# Designing a nanobody against a Streptococcus mutans isochorismatase family protein

Target sequence: MSKALIVIDIQEGLINLEPYARGQFIENTQKVIQHFRQHQDEVIFFRHSEGEGLLATETANWQIYHELQPYPEEKIVNKFYNSIFKETGLKEYLDSKGIDKLTLLECRQNFVLMFLQKWLLNMAISLS

Starting nanobody: DVQLVESGGGLVQPGGSLRLSCAASGRTISDRTMGWFRQAPGKEREFVVAIFSGGRTIDAVSLEGRFTISRDNAKNTVYLQINSLRPEDTAVYYCASGGEDLYYGVGREEFYDYWGQGTLVTVSS

The two are predicted to dock like this:
């Protein structure tokens, strides 16, 4: 069974808006990403992209947050709508790879820390 | 006009498992996106998992893969298998139906047209 982790909109401009608990969120995100990599599941990164504003394309704020360090072979998708599927080619890509289960990881105000913390405790992703 | 009735809720022990059912009537659900949401006491309703018409599923990373959605088109019913139950899973669980392929907005409750009344799951310590 092939799975993919969908890392949604973890970008410089958004992470810097919510600085408290940022370090723990990023650390937990890295562990989830490594978990999918270790199981040879895909990791796909999304950047929300705008013509202007905070996430205007080609700006520093628009970039994937630097500590996530996507591998060169990992897909990075720019999206211009809230949907991860609209005009991104994602459905066709998933079909071509036979990926039938997706897990969403996104940055949202005030609750991101809680769910990632619980995930890591139960998945035992520590490399100790 | 889809009518959704959840069942299977109840009191369970931590570490246990439970299967919720969502029986649909008024319309075939085989070509719809079906989702499960939950609302714990004093919390906002949150997305759990969804299944698209083609069978692809999508869940929230926070639920650690413990929640699996499935569909039985012959019975016009959607299921939620909940494993490794914890006290924080205590909530009212809602079944919801969205458009044919609700890829746009699948995790957002405002994009689901029809809702069940909910079924209460209580996980005791």
């Amino acid at each position: 069974m092939s799975k993919a982790l969908i890392v949604i909109d973890i970008q410089e401009g958004l992470i810097n808006l919510e600085p408290y608990a940022r370090g723990q969120f990023i650390e937990n995100t890295q562990k989830v990403i490594q978990h999918f990599r270790q199981h040879q599941d895909e990791v796909i990164f999304f950047r929300h992209s705008e013509g202007e504003g905070l996430l205007a394309t080609e700006t520093a704020n628009w970039q994937i947050y630097h500590e996530l360090q996507p591998y060169p072979e990992e897909k990075i998708v720019n999206k211009f709508y809230n949907s991860i599927f609209k005009e991104t080619g994602l459905k066709e890509y998933l079909d071509s790879k036979g990926i039938d289960k997706l897990t969403l990881l996104e940055c949202r105000q005030n609750f991101v820390l809680m769910f990632l913390q619980k995930w890591l405790l139960n998945m035992a992703i520590s490399l100790s | 006009d889809v009518q959704l009735v959840e069942s299977g809720g109840g009191l369970v022990q931590p570490g246990g498992s439970l299967r919720l059912s969502c029986a649909a009537s008024g319309r075939t659900i085989s070509d719809r996106t079906m989702g499960w949401f939950r609302q714990a006491p004093g919390k906002e309703r949150e997305f759990v998992v969804a299944i698209f018409s083609g069978g692809r599923t999508i869940d929230a990373v926070s639920l650690e893969g413990r929640f699996t959605i499935s569909r039985d088109n012959a019975k016009n019913t959607v299921y939620l298998q909940i494993n490794s139950l914890r006290p924080e899973d205590t909530a009212v669980y809602y079944c919801a139906s969205g458009g044919e392929d609700l890829y746009y907005g699948v995790g957002r409750e405002e994009f689901y047209d029809y809702w069940g009344q909910g079924t209460l799951v209580t996980v005791s310590s």

The site on this isochorismatase family protein centres on a strand running from Lys101 to Glu106. Around it lie a loop carrying Asn82, Ser83, Phe85 and Lys86, a helix carrying Lys91, Leu94 and Asp95, and the loop residues Ile99 and Asp100.

At the start, binder Thr57 and Asp59 in CDR2 and framework Val61 form backbone hydrogen bonds along target residues 100 to 104. Binder Arg56 reaches target Asp95, and CDR3 meets the Asn82 loop. Both chains are numbered sequentially, without an antibody numbering scheme.

The structures and binding effects here, however plausible, are computed and not measured. Replacements are all in the binder, and each candidate is built on and compared with the best design so far, called the current lead.

## L102F and Y104N

L102F with Y104N yields a binder predicted to grip the target more firmly than the starting design. Both positions are in CDR3. Binder Tyr104 rests against target Asn82 and Ser83, whereas Asn104, in a shifted pose, touches Ser83 and Lys86 and hydrogen-bonds to Ser83 and the Lys86 backbone. A small amide may suit this polar loop. Binder residue 102 has no stable contact before or after, but the two effects cannot be separated. Both replacements are carried forward.

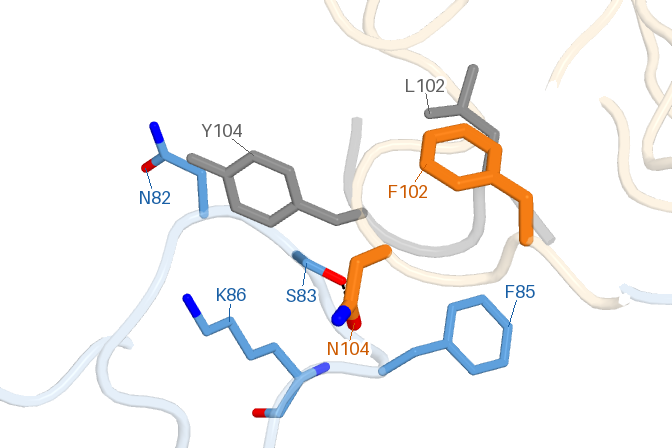
Y104N and L102F by target Asn82, Ser83, Phe85 and Lys86, with old side chains gray, new ones orange and target residues blue. Here and below, any dashes link polar atoms that lie close in one sampled model; only those that persist from model to model count as bonds in the text.

## R56K

The predicted effect of R56K on binding is strongly unfavorable. In CDR2, binder Arg56 lies against target Leu94 and Asp100, forms a salt bridge with Asp95 and hydrogen-bonds to the Ile99 backbone. With lysine, no reliable complex emerges. The charge is unchanged, so arginine's longer reach and broad guanidinium group may matter.

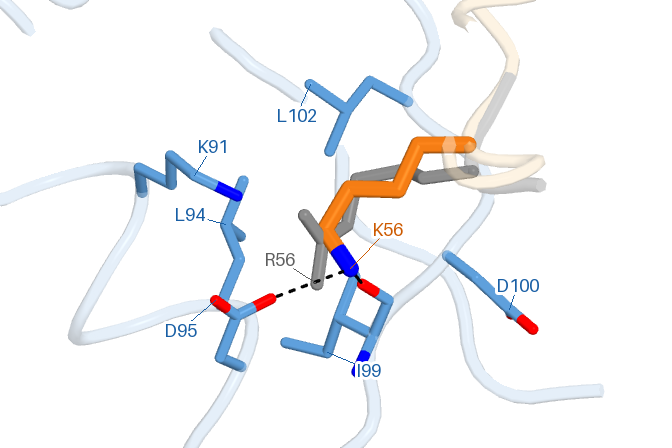
R56K beside target Leu94, Asp95, Ile99 and Asp100.

## R56H and I58Y

The binder bearing R56H and I58Y is expected to stick far worse than the current lead. Its placement is too uncertain to assign contacts. Histidine is short and mostly neutral, a doubtful partner for target Asp95. Tyrosine may also crowd the spot where binder Ile58 meets target Phe85, Leu102 and Leu104. Either could be responsible.

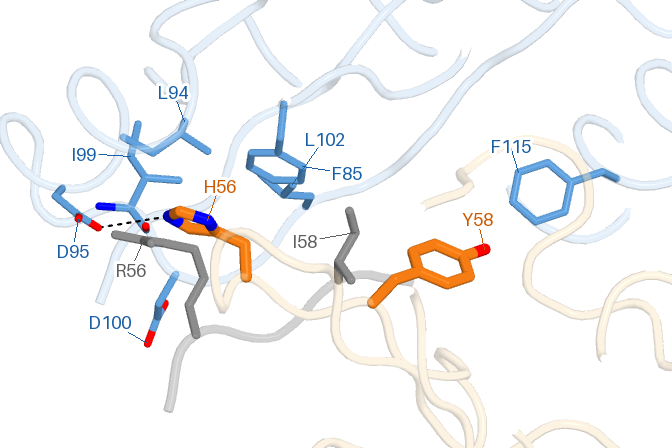
R56H and I58Y near target Phe85, Asp95 and Leu102.

## Y103N

If you make Y103N, predicted binding goes up. In CDR3, binder Tyr103 leans on target Phe85 and Lys91, while Asn103 only grazes Ser83 and Phe85. The nanobody resettles, bringing its Phe47 onto target Leu104 and its Val61 onto target Val32. It gives up contacts with target Phe115 and Trp119 and the hydrogen bond to the Lys86 backbone. Removing the ring may let the framework seat better. This candidate becomes the current lead.

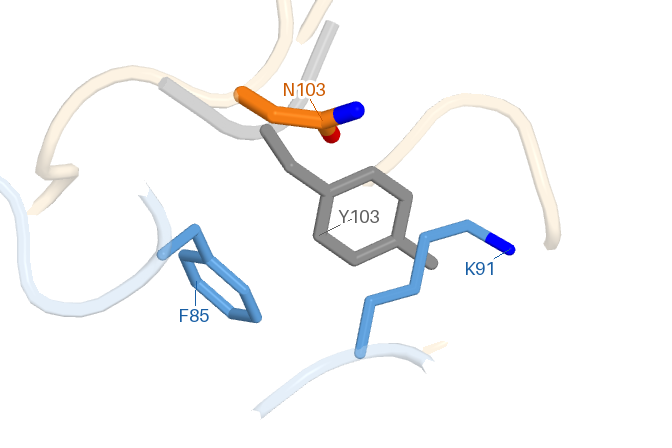
Y103N next to target Phe85 and Lys91.

## R56K on the Asn103 background

If R56K is applied to this lead, binding is predicted to go down. Binder Lys56 keeps the links to target Asp95 and Ile99 and adds a salt bridge to Asp100, but loses arginine's contact with target Leu102. As the pose moves, CDR3 gains contacts, while binder Phe47 and Val61 leave target Leu104, breaking a backbone hydrogen bond. The extra salt bridge apparently cannot make up for poorer seating on the strand.

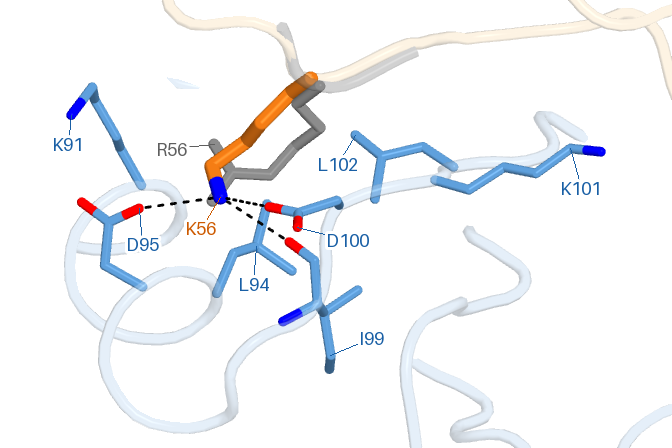
R56K among target Leu94, Asp95, Asp100 and Leu102.

## R56K and N104T

R56K with N104T yields a binder modelled to grip far less firmly than the current lead. Binder Lys56 again bridges target Asp95 and Asp100 and loses target Leu102. Binder residue 104 leaves target Ser83, with threonine touching Ile8 and hydrogen-bonding to the Asn82 backbone. The repositioned framework reaches target Phe115, Trp119 and Asn122. Since lysine alone costs less on this lead, threonine probably adds to the penalty despite its new bonds.

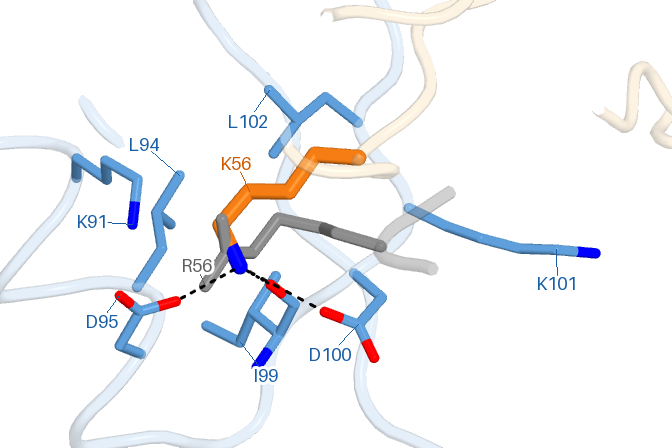
R56K with target Asp95, Ile99, Asp100 and Leu102.

## T57D

For predicted binding, T57D is highly unfavorable. Binder Thr57 pairs its backbone with target Asp100 and Leu102, and with aspartate there is no dependable docked structure. Threonine favors strand geometry, whereas aspartate is a poor strand former and could be repelled by target Asp100.

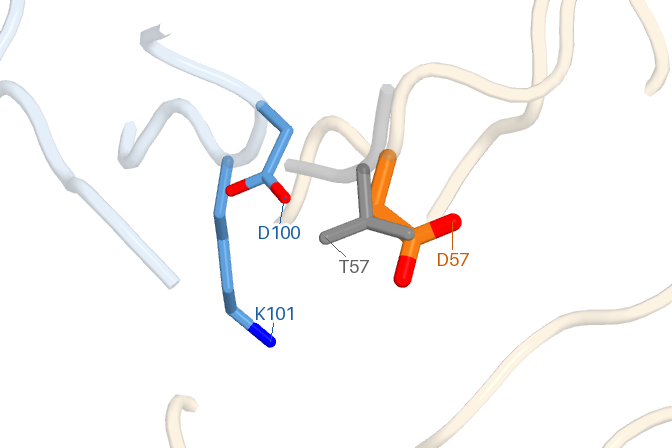
T57D opposite target Asp100 and Lys101.

## D59E

The binder bearing D59E sticks much worse than the current lead in the prediction. Like Asp59, binder Glu59 bonds to the backbone of target Leu102 and Leu104 and hydrogen-bonds to Thr103, which it now also presses against. However, binder Phe47 and Val61 lose their packing on target Leu104. One extra methylene may be enough to disturb the neighboring hydrophobic fit.

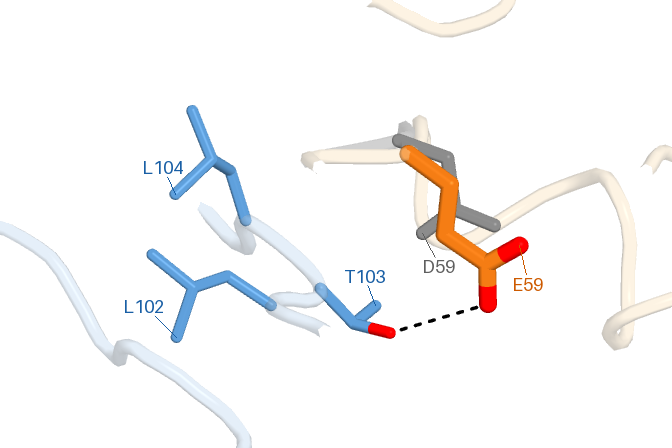
D59E along target Leu102, Thr103 and Leu104.

## E100T

Make E100T in CDR3, and computed binding goes down. Neither Glu100 nor Thr100 of the binder has a lasting target contact, so local contacts do not explain the result. The pose changes much as with R56K on this lead: binder Phe102 gains target Phe85 and Lys91, while binder Phe47 and Val61 come off target Leu104.

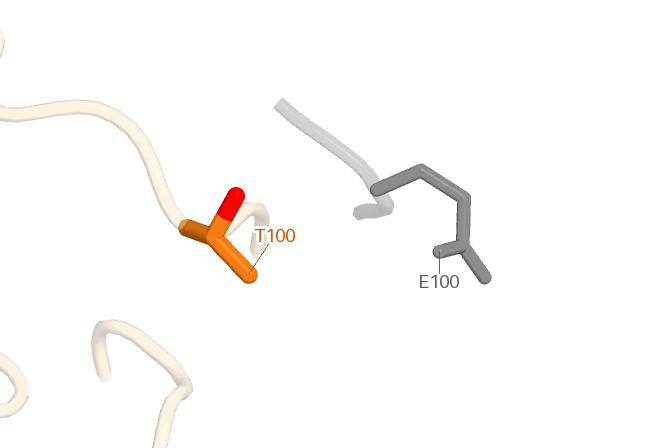
E100T, with the old binder laid onto the new pose and no target residue close enough to draw.

## R56K and I58V

If R56K and I58V are applied together, binding is expected to fall steeply. Binder Lys56 bridges target Asp95 and Asp100 but loses both Leu94 and Leu102. Binder Val58 touches target Leu102 and Leu104, as isoleucine does. The nanobody shifts, its Phe102 reaching target Lys91 and its Phe47 leaving target Leu104. Shortening two nearby side chains may leave the target's leucines poorly covered.

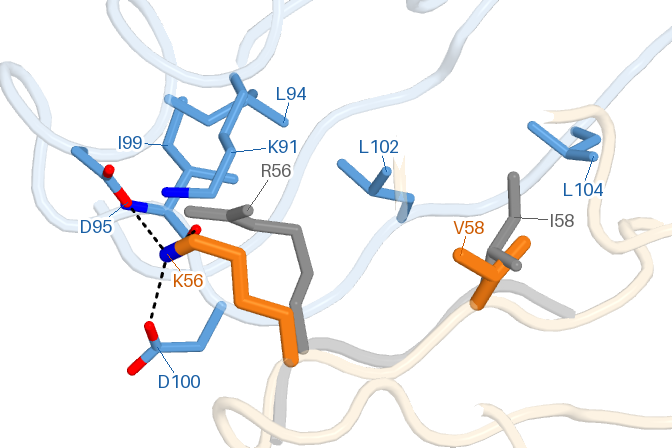
R56K and I58V over target Leu94, Asp95, Leu102 and Leu104.

## I58V and N104G

I58V with N104G yields a binder predicted to grip more firmly than the current lead. Binder Val58 preserves the contacts with target Leu102 and Leu104, and binder Gly104 only brushes target Ser83, where asparagine packs. Elsewhere, binder Phe102 settles onto target Phe85 and Lys91, and binder Glu110 onto target Asn82. Glycine's flexibility may help CDR3 fit, though neither replacement is tested alone. Both pass into the new lead.

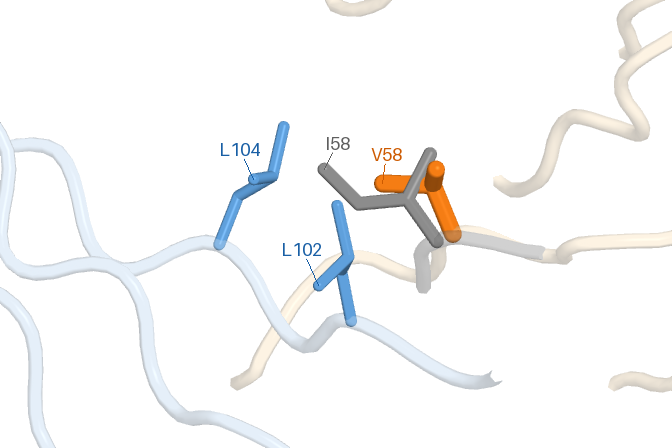
I58V against target Leu102 and Leu104.

## R56L and T57D

The modelled effect of R56L with T57D is strongly unfavorable, and no trustworthy binding mode appears. Leucine cannot reproduce binder Arg56's polar bonds to target Asp95 and Ile99. Aspartate at binder position 57 is already disruptive alone on the previous lead, so leucine's share is unknown.

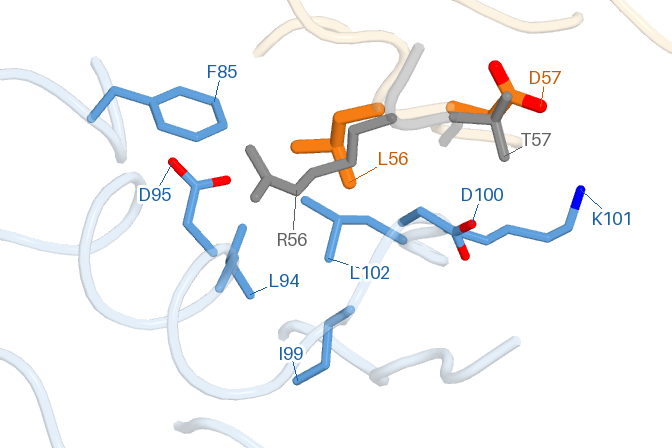
R56L and T57D near target Asp95, Ile99, Asp100 and Leu102.

## F52W and T57R

The binder bearing F52W and T57R is predicted to stick far worse than the current lead. Its position on the target is unresolved. In CDR2, binder Phe52 normally meets target Phe85, where tryptophan may be too large. Arginine removes the strand-favoring branch of binder Thr57, and its charge brings no evident rescue despite nearby target Asp100.

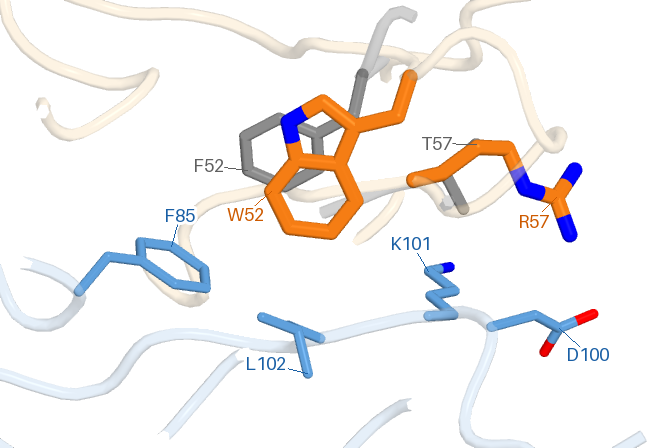
T57R and F52W near target Phe85, Asp100 and Lys101.

## V58L and E110K

If you make V58L and E110K, predicted binding drops sharply. Binder Leu58 still touches target Leu102 and Leu104, but binder Phe47 loses the latter. In CDR3, Lys110 keeps neither the hydrogen bond nor the packing of Glu110 with target Asn82, and binder Arg108 and Phe111 also stop packing there. Both regions suffer, so the loss cannot be pinned on one replacement.

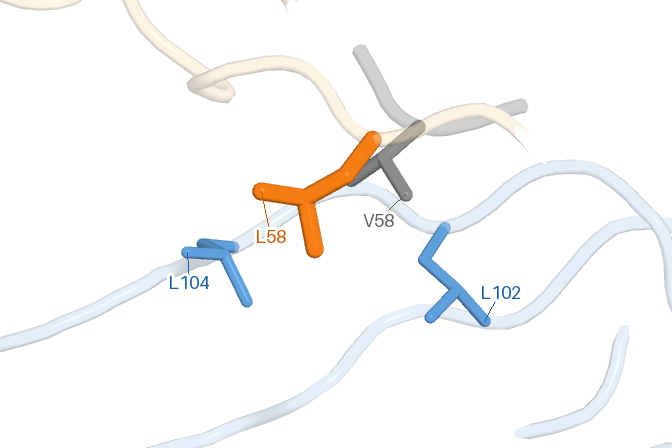
V58L facing target Leu102 and Leu104.

## G104Y and G107I

If G104Y and G107I are applied, modelled binding will go down a long way. The binder's glycines lightly touch target Ser83 and Leu104, respectively, and the larger residues make only glancing contacts around target Asn82, Leu104 and Glu106. Binder Phe47, Phe102 and Arg108 lose their packing on target Leu104, Phe85 and Asn82, respectively. Added bulk or stiffness probably hinders CDR3 from settling.

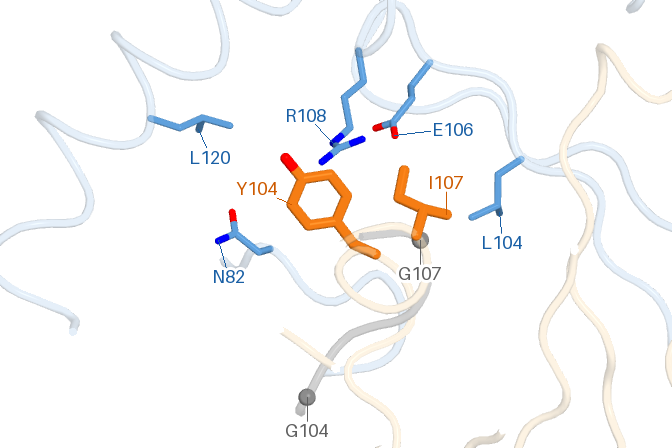
G104Y and G107I near target Asn82, Leu104 and Glu106, with the old binder laid onto the new pose.

## R108T

R108T yields a binder expected to grip far less firmly than the current lead. In CDR3, binder Arg108 hydrogen-bonds to and packs against target Asn82 and forms a salt bridge with Glu106, despite the like charge of the target's own Arg108 nearby. Threonine holds none of these, and binder Glu110 and Phe111 also lose target Asn82. The arginine appears to organize this end of the loop.

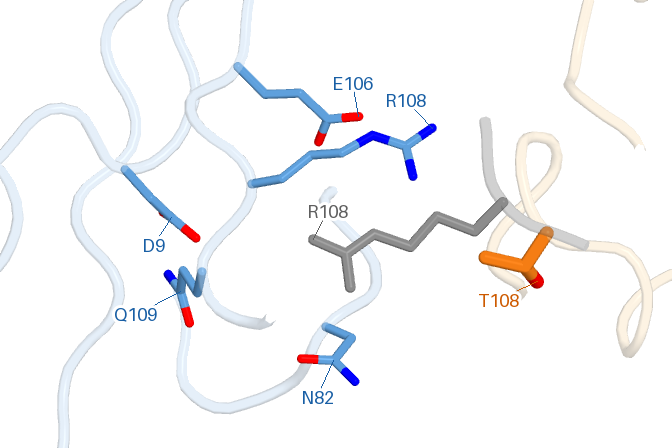
R108T near target Asn82, Glu106 and Arg108.

## F52P and T57H

F52P with T57H is predicted to be very unfavorable, leaving no credible arrangement of the complex. Proline removes the binder's ring contact with target Phe85 and constrains the CDR2 backbone. Histidine may support pairing with target Asp100 and Leu102 less well than threonine does. Their individual effects are unknown.

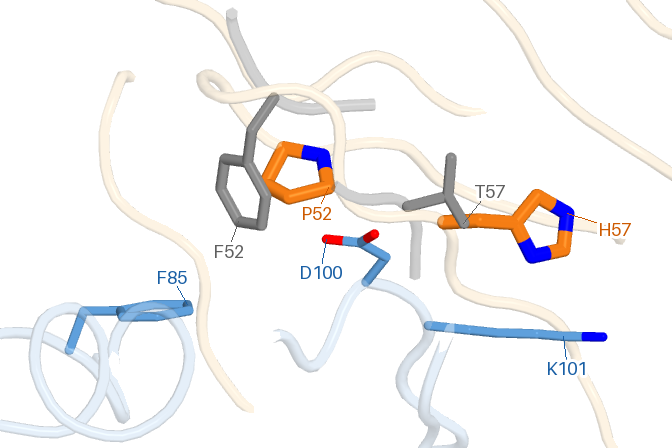
T57H and F52P beside target Phe85, Asp100 and Lys101.

## The resulting design

The best design overall comes from the I58V and N104G candidate and differs from the start by I58V, L102F, Y103N and Y104G. It is predicted to bind far better than the starting nanobody, with a confidently modelled interface.

Final sequence: DVQLVESGGGLVQPGGSLRLSCAASGRTISDRTMGWFRQAPGKEREFVVAIFSGGRTVDAVSLEGRFTISRDNAKNTVYLQINSLRPEDTAVYYCASGGEDFNGGVGREEFYDYWGQGTLVTVSS

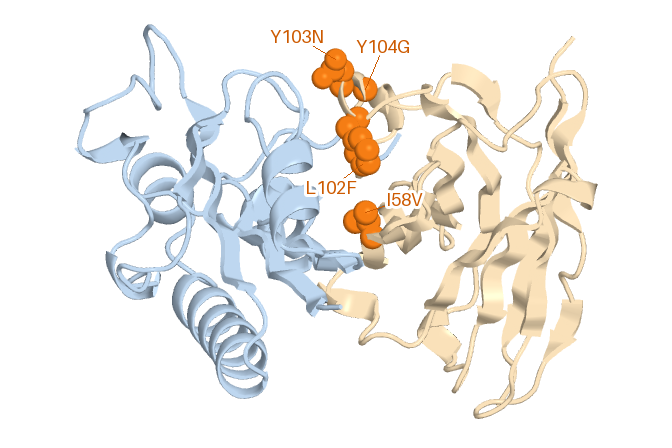
The final complex, with the target pale blue, the binder pale orange and side chains that differ from the start as orange spheres.

## What this target wants from a binder

The predictions favor backbone pairing with target residues 100 to 104, supplied by binder Thr57, Asp59 and Val61. Arginine at binder position 56 suits the mixed surface of target Leu94, Asp95, Ile99 and Leu102. A compact, branched hydrophobe at position 58 works with binder Phe47 and Val61 to cover target Leu104, while binder Phe52 and Phe102 meet target Phe85.

In CDR3, the predictions favor small residues at 103 and 104, glycine at 107, and Arg108, Glu110 and Phe111 gathered around target Asn82, with the arginine also reaching target Glu106. Binder Glu100 is preferred to threonine even without a steady contact.

The replacements to avoid on this evidence are lysine at binder position 56, aspartate at 57, glutamate at 59 and threonine at 108, along with added bulk at 104 and 107 together. New contacts elsewhere tend not to pay when they come at the expense of the binder's hold on target Leu104.